Mutating a nanobody against ribosomal protein eL30

The target is large ribosomal subunit protein eL30 from an unclassified Candidatus Bathyarchaeota.

Target sequence: MDVDKAIATAVRTGKVMFGSNSALQSARTGRAKMIIVASNCPERIRKDIEYYCKLSKVPLLVYKGSSVDLAAVCGKPFLVAALTIRDPGDSDILKLAENNAEEIQGGAS

Starting nanobody, numbered sequentially along the chain: QVQLVESGGGLVQAGGSLRLSCAVSGRTSSVLSAGWFRQAPGKEREFVAGIILGDGTTYVADSAKGRFTISRDNAKNSVYLQMDSLKPEDTALYYCAASGTITVGPRNWLLNMDYWGQGTQVTVSS

Structure prediction before any mutation:
Amino acid sequence: MDVDKAIATAVRTGKVMFGSNSALQSARTGRAKMIIVASNCPERIRKDIEYYCKLSKVPLLVYKGSSVDLAAVCGKPFLVAALTIRDPGDSDILKLAENNAEEIQGGAS
Amino acid sequence: QVQLVESGGGLVQAGGSLRLSCAVSGRTSSVLSAGWFRQAPGKEREFVAGIILGDGTTYVADSAKGRFTISRDNAKNSVYLQMDSLKPEDTALYYCAASGTITVGPRNWLLNMDYWGQGTQVTVSS
């Protein structure tokens, strides 16, 4: 899918929080449908988010671009090192996290 | 807790084809992306191809583009690399890798992999 469009749609039509602190808290509590980090998210922060996402079974996506690129996709005037999708709205972004394992039809749906 | 077992390597003439298979076992529901990597003697491990298991989106390294195809069979928890038009430069140890993290784009696959197989040797004779 076009990931940039899917992210932009989620920001426009869904419920999205910005910032690495809110992403970390959402990962710890499991109160997220997906968390997205920029490719240049500081490694210690990214690994903490990753650790909690795995424990809470929250899908984590490493975006192809930097925090500048992710900010542009989100239409925000500030750097976006991480964002939390609480509700994807009209976006198909959660399809990336479907593991059909014999398929566990996408844990988030 | 995820185990990866590669198979399908071997000796093949230049211009030939091989199909590598990677069987994923253990906590397979936690795996969201998988990829193939290779390492030739004296070189660093490099990305070959990756797949996002949810929607089947693929990325292929420039050196393999048009010749190699990554695919998946989620029902069998397996990932495949079809290698066509093989060249002596493709000779390497090929690794399957998997992650609980989704990597988007052609970069950072190596850094984001959590689990690695033992590798299967591919040798392309001229």

Every structure and binding verdict here comes from prediction, not measurement.

The S29W, G54Y, N112W variant is one to drop, with far worse predicted binding. The nanobody's Ser29 (CDR1) and Gly54 (CDR2) only graze the target, while its Asn112 (CDR3) hydrogen-bonds to target Arg46. Three aromatics may be too bulky, but with no reliable pose, none can be singled out.

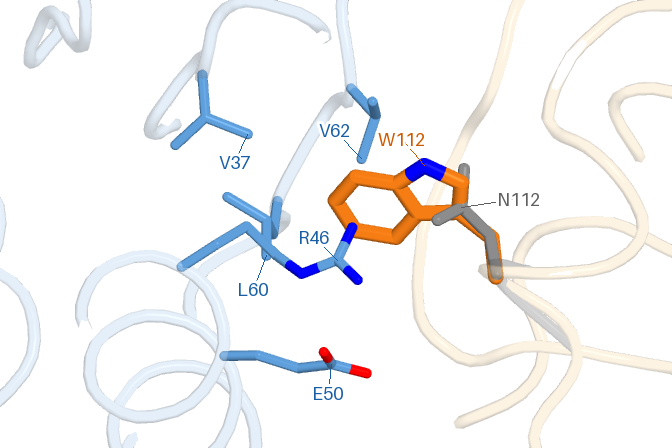
N112W overlaid on the earlier pose near Arg46 and Glu50, with the old side chain gray, the new one orange and target residues blue. In every panel, a dashed line is a polar contact in that particular model; the description keeps to bonds found in a majority of the models.

Summary for S29T with D114Y: a large predicted setback, with no dependable pose. CDR3's Asp114 sits near the like-charged target Glu50 but forms a salt bridge with target Lys54. Tyrosine removes both the repulsion and the attraction, possibly a poor trade, though S29T may contribute.

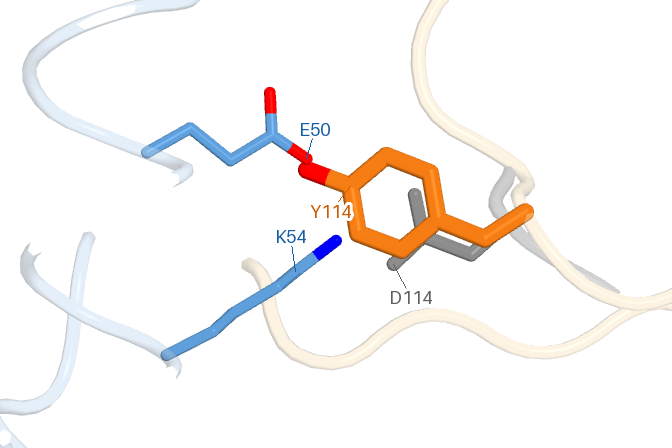
D114Y overlaid on the earlier pose beside target Glu50 and Lys54.

There is reason to expect that L32N with I52W makes binding much weaker. Leu32 in CDR1 and Ile52 in CDR2 rest against the target's helical Ala97 and Leu96, respectively. A polar amide and a large ring may both suit that greasy patch poorly, and the model cannot place this candidate confidently.

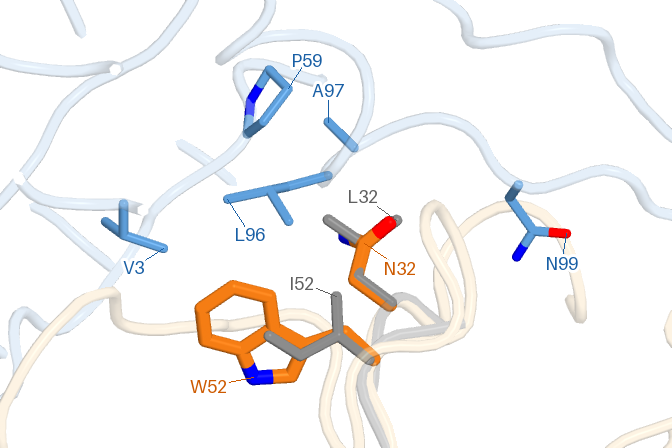
L32N and I52W overlaid on the earlier pose near target Leu96 and Ala97.

Here's the takeaway for L32S with D55E: predicted binding deteriorates sharply, leaving the pose uncertain. Serine gives up leucine's nonpolar bulk against target Ala97. CDR2's Asp55 hydrogen-bonds to the target's Met1 backbone and lies against its Leu96, and glutamate's extra carbon could misplace the same charge.

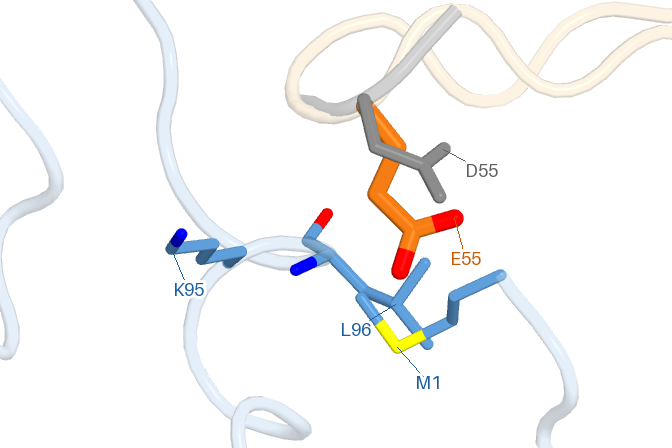
D55E overlaid on the earlier pose near target Met1 and Leu96.

If we introduce T28S, T101N and I102D, we can expect far looser binding. CDR1's Thr28 is peripheral, but CDR3's Thr101 sits against the target strand at Leu60 and Val62. The nanobody's Ile102 pairs its backbone with those two and nestles against target Leu61, Leu96 and Ala97. Burying aspartate there is probably costly, although no trustworthy pose confirms it.

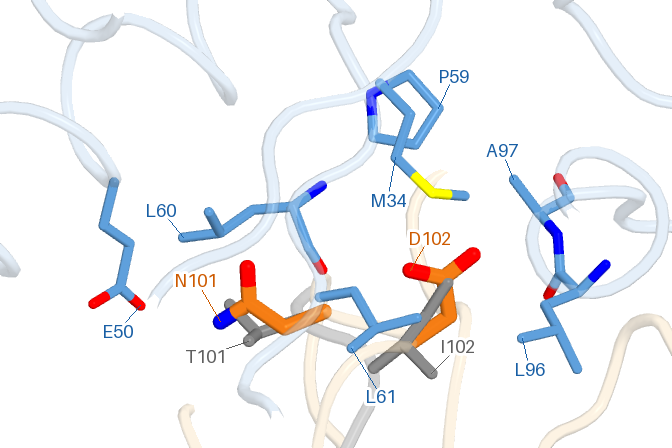
I102D and T101N overlaid on the earlier pose near target Leu60, Leu61 and Leu96.

The G54A, T101K, V104T variant is another to drop, predicted to bind far worse and lacking a clear pose. Alanine adds a methyl near target Leu96, and lysine puts a long, charged chain by target Leu60. Threonine adds a hydroxyl where CDR3's Val104 contacts target Val3, Leu61 and Lys64. This candidate alone cannot separate their effects.

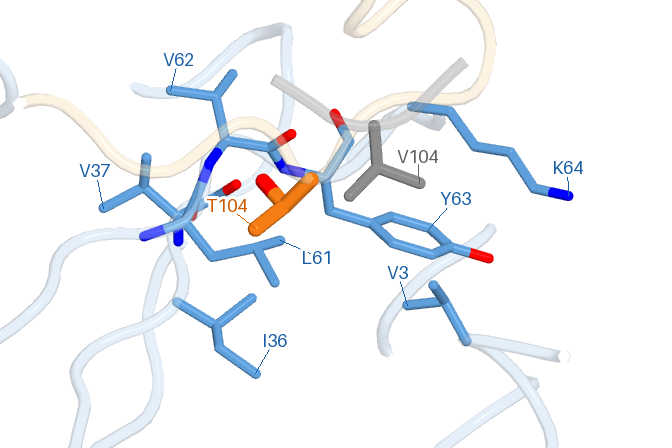
V104T overlaid on the earlier pose near target Val3, Leu61 and Lys64.

Summary for V31I, G54S and T101K: a major predicted setback, again without a reliable pose. CDR1's Val31 has no lasting target contact, and Gly54 has only light ones. The recurring T101K is a suspect, since lysine may fit badly where threonine meets the nonpolar strand.

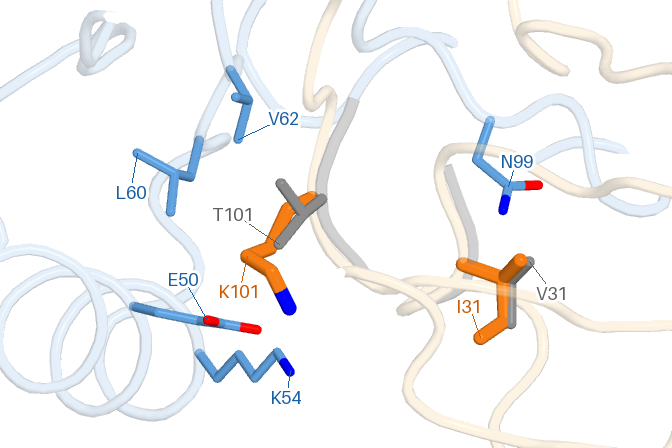
T101K and V31I overlaid on the earlier pose near target Leu60, Val62 and Asn99.

There is reason to expect that V31I, L53P and T57L weaken binding greatly. In CDR2, Leu53 makes no stable target contact, but proline could distort the loop. Leucine also lacks the hydroxyl with which Thr57 bonds to the target's Met1 backbone. No convincing pose emerges to test either idea.

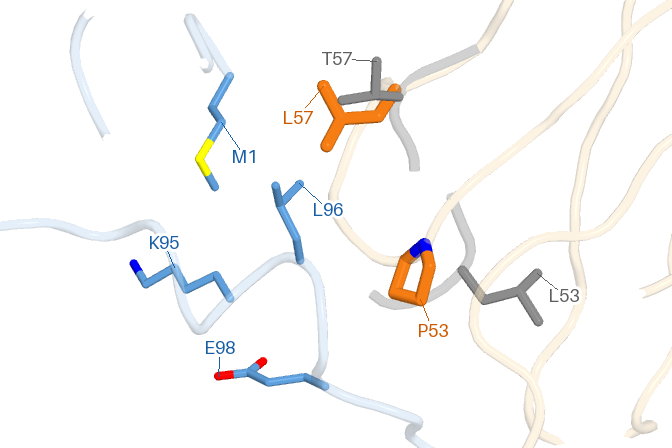
T57L and L53P overlaid on the earlier pose near target Met1 and Leu96.

Here's the takeaway for V31I with N108D: predicted binding deteriorates. The new Ile31 gains a backbone hydrogen bond to target Asn99, while CDR3's position 108 just brushes target Ser39 before and after. These contacts don't explain the loss, and the starting sequence remains the best design so far.

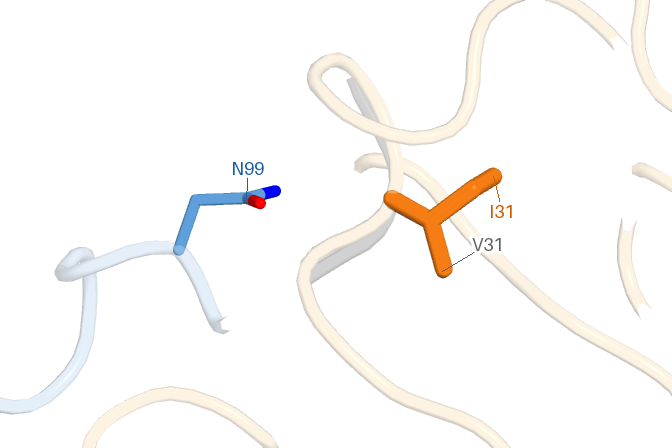
V31I beside target Asn99.

If we introduce T101Y and I102G, the prediction is much looser binding, with no settled pose. Glycine removes the side chain that contacts target Leu61, Leu96 and Ala97, and may loosen the backbone pairing. Tyrosine could also crowd target Leu60 and Val62.

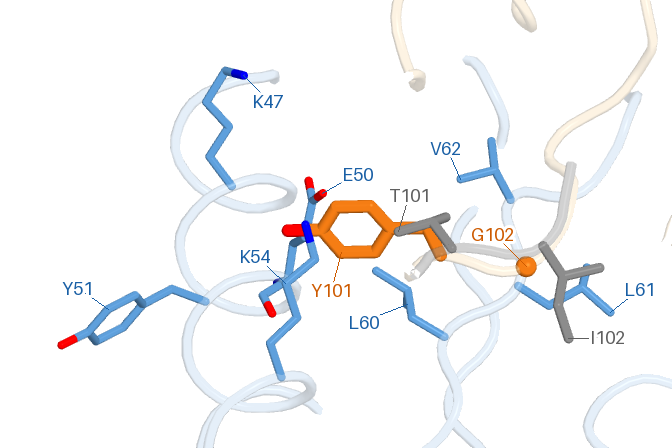
I102G and T101Y overlaid on the earlier pose near target Leu60, Leu61 and Val62.

The S30Q, D55M variant gets dropped, as its modelled binding is far worse and its pose unreliable. CDR1's Ser30 has no consistent target contact, so suspicion leans toward position 55. Methionine is a poor substitute for the carboxylate that bonds to the target's Met1 backbone.

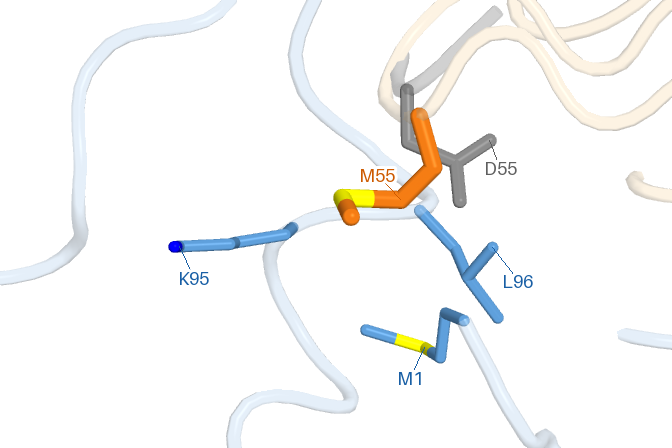
D55M near target Met1, Lys95 and Leu96.

Summary for I52L, I102F and L111D: a large predicted setback, with no firm pose. The first two stay hydrophobic but change shape against target Leu96, so greasiness alone may not suffice. The third adds a charge where CDR3's Leu111 skims target Arg46, and could share the blame.

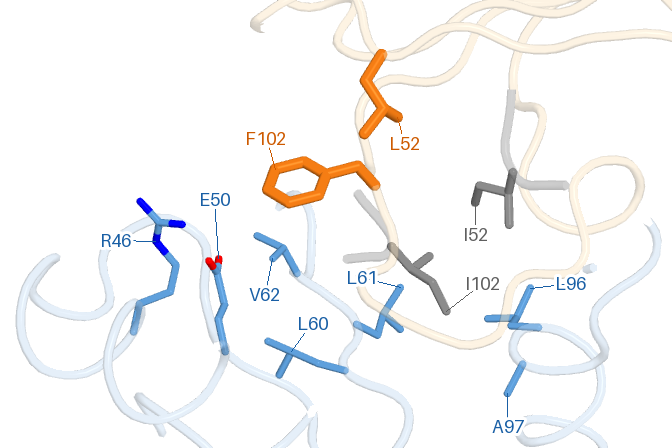
I102F and I52L near target Leu61, Leu96 and Ala97.

There is reason to expect that L53W, G54A and V104T make binding stronger. Trp53 reaches target Asn99, which leucine did not, and Ala54 rests on target Leu96, which glycine only grazed. Thr104 keeps the contact with target Leu61 and the backbone pairing with Val62. It no longer packs against target Val3 and Lys64, but adds hydrogen bonds to the backbone of Val62 and Lys64, as a hydroxyl can at a strand's edge. The nanobody's Ile52 and Asp55 lose their packing on Leu96 in this model.

The credit can't be divided, and all three mutations enter the best design so far. G54A and V104T fared badly alongside T101K, which suggests that the lysine hurt or that Trp53 is needed.

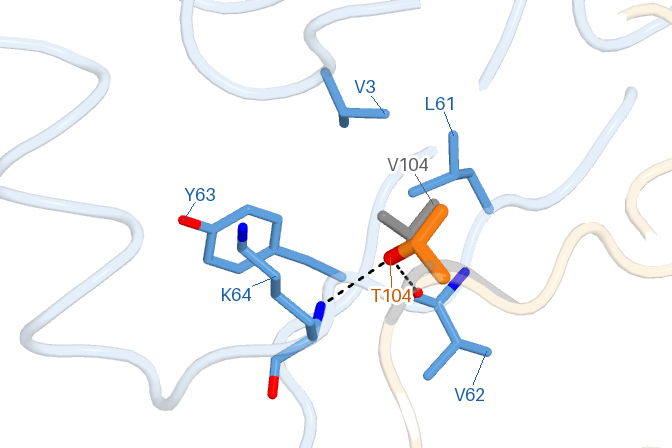
V104T beside target Leu61, Val62 and Lys64.

Here's the takeaway for adding G100P and T103I: predicted binding improves. In CDR3, Pro100 lightly touches target Lys54, where glycine had no steady contact, and Ile103 skims target Val62 just as threonine did. Such small contact changes hardly explain the gain. Proline's rigidity and isoleucine's liking for extended backbone may hold the loop ready for strand pairing. Both mutations are carried forward.

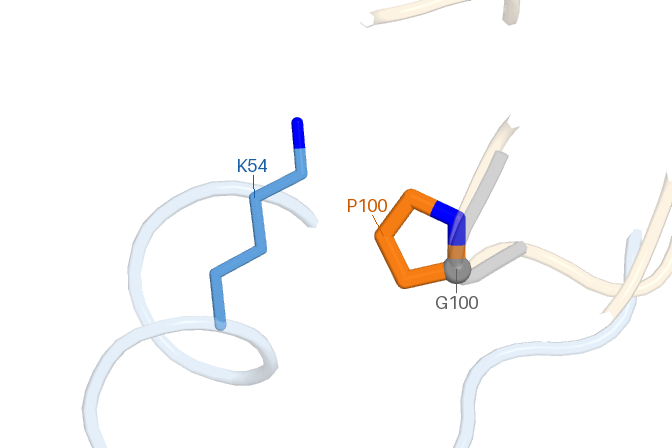
G100P beside target Lys54.

If we introduce L32W, G105R and N112D, we can expect far looser binding than the best design so far, and no credible pose. Tryptophan may crowd target Ala97, and arginine brings bulk and like charge where CDR3's Gly105 brushes target Lys64. Aspartate looks a natural partner for target Arg46, but any benefit is hidden in this combination.

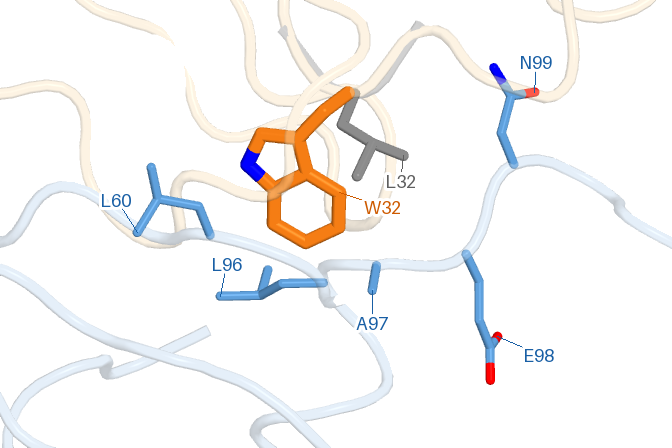
L32W overlaid on the earlier pose near target Ala97 and Asn99.

The L32F, D55N variant is dropped for worse predicted binding. Phe32 keeps the contact with target Ala97 and adds Asn99, but Asn55 loses the hydrogen bond to target Met1 and only grazes Leu96. The pose shifts, bringing the nanobody's Thr101 back against target Val62. The lost bond may outweigh the added packing, or the ring may itself force the shift.

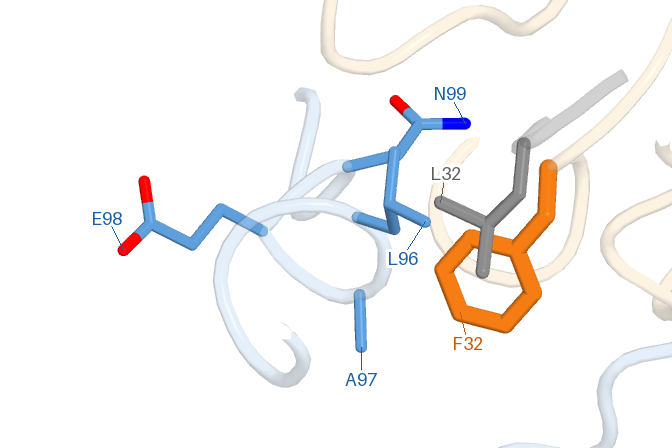
L32F near target Leu96, Ala97 and Asn99.

Summary for A54S with T101S: a large predicted setback, with no reliable pose. Ala54 lies against target Leu96 and Thr101 against target Leu60. Serine makes the first more polar and strips a methyl from the second, so small nonpolar contacts plausibly matter at one or both sites.

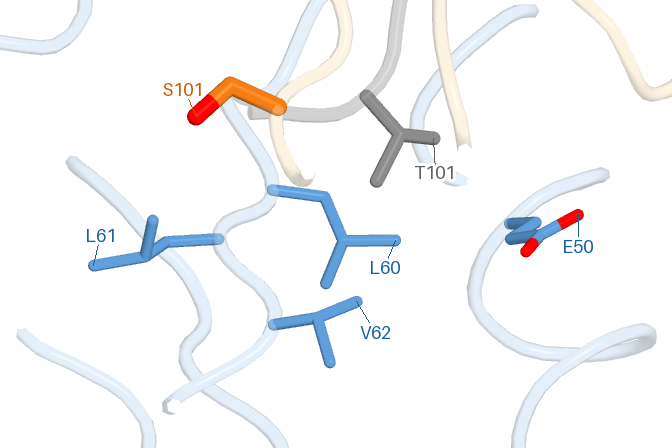
T101S near target Leu60 and Val62.

The best design overall carries L53W, G54A, G100P, T103I and V104T. It is predicted to bind far better than the start, with a confidently modelled interface.

Final sequence: QVQLVESGGGLVQAGGSLRLSCAVSGRTSSVLSAGWFRQAPGKEREFVAGIIWADGTTYVADSAKGRFTISRDNAKNSVYLQMDSLKPEDTALYYCAASPTIITGPRNWLLNMDYWGQGTQVTVSS

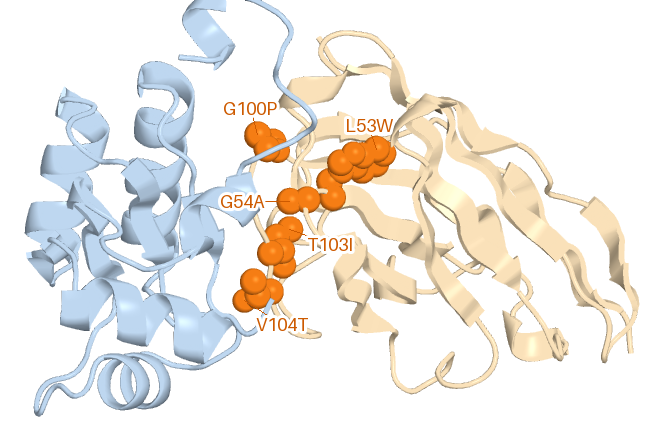
The final complex, with the target pale blue, the nanobody pale orange and the mutated side chains as orange spheres.

For this target, the predictions favor a CDR3 that pairs its backbone with the Leu60 to Val62 strand. On the nanobody, that means a compact threonine at 101, isoleucine at 102 against target Leu61, Leu96 and Ala97, and threonine at 104 offering a hydroxyl to the target backbone. Pro100 and Ile103 may support that shape.

Around this core, the predictions favor modest nonpolar side chains, Leu32 and Ala54, on target Ala97 and Leu96, with Trp53 packing and hydrogen-bonding against target Asn99. They also favor keeping the polar pairs: nanobody Asp55 with the target's Met1 backbone, Asn112 with target Arg46, and Asp114 with target Lys54.

Avoid charge, extra bulk or lost carbon at nanobody positions 101 and 102, and be wary of replacing Leu32 or Asp55. Every candidate that changed one of those four has worse predicted binding, although each carried more than one mutation, so these preferences remain inferences.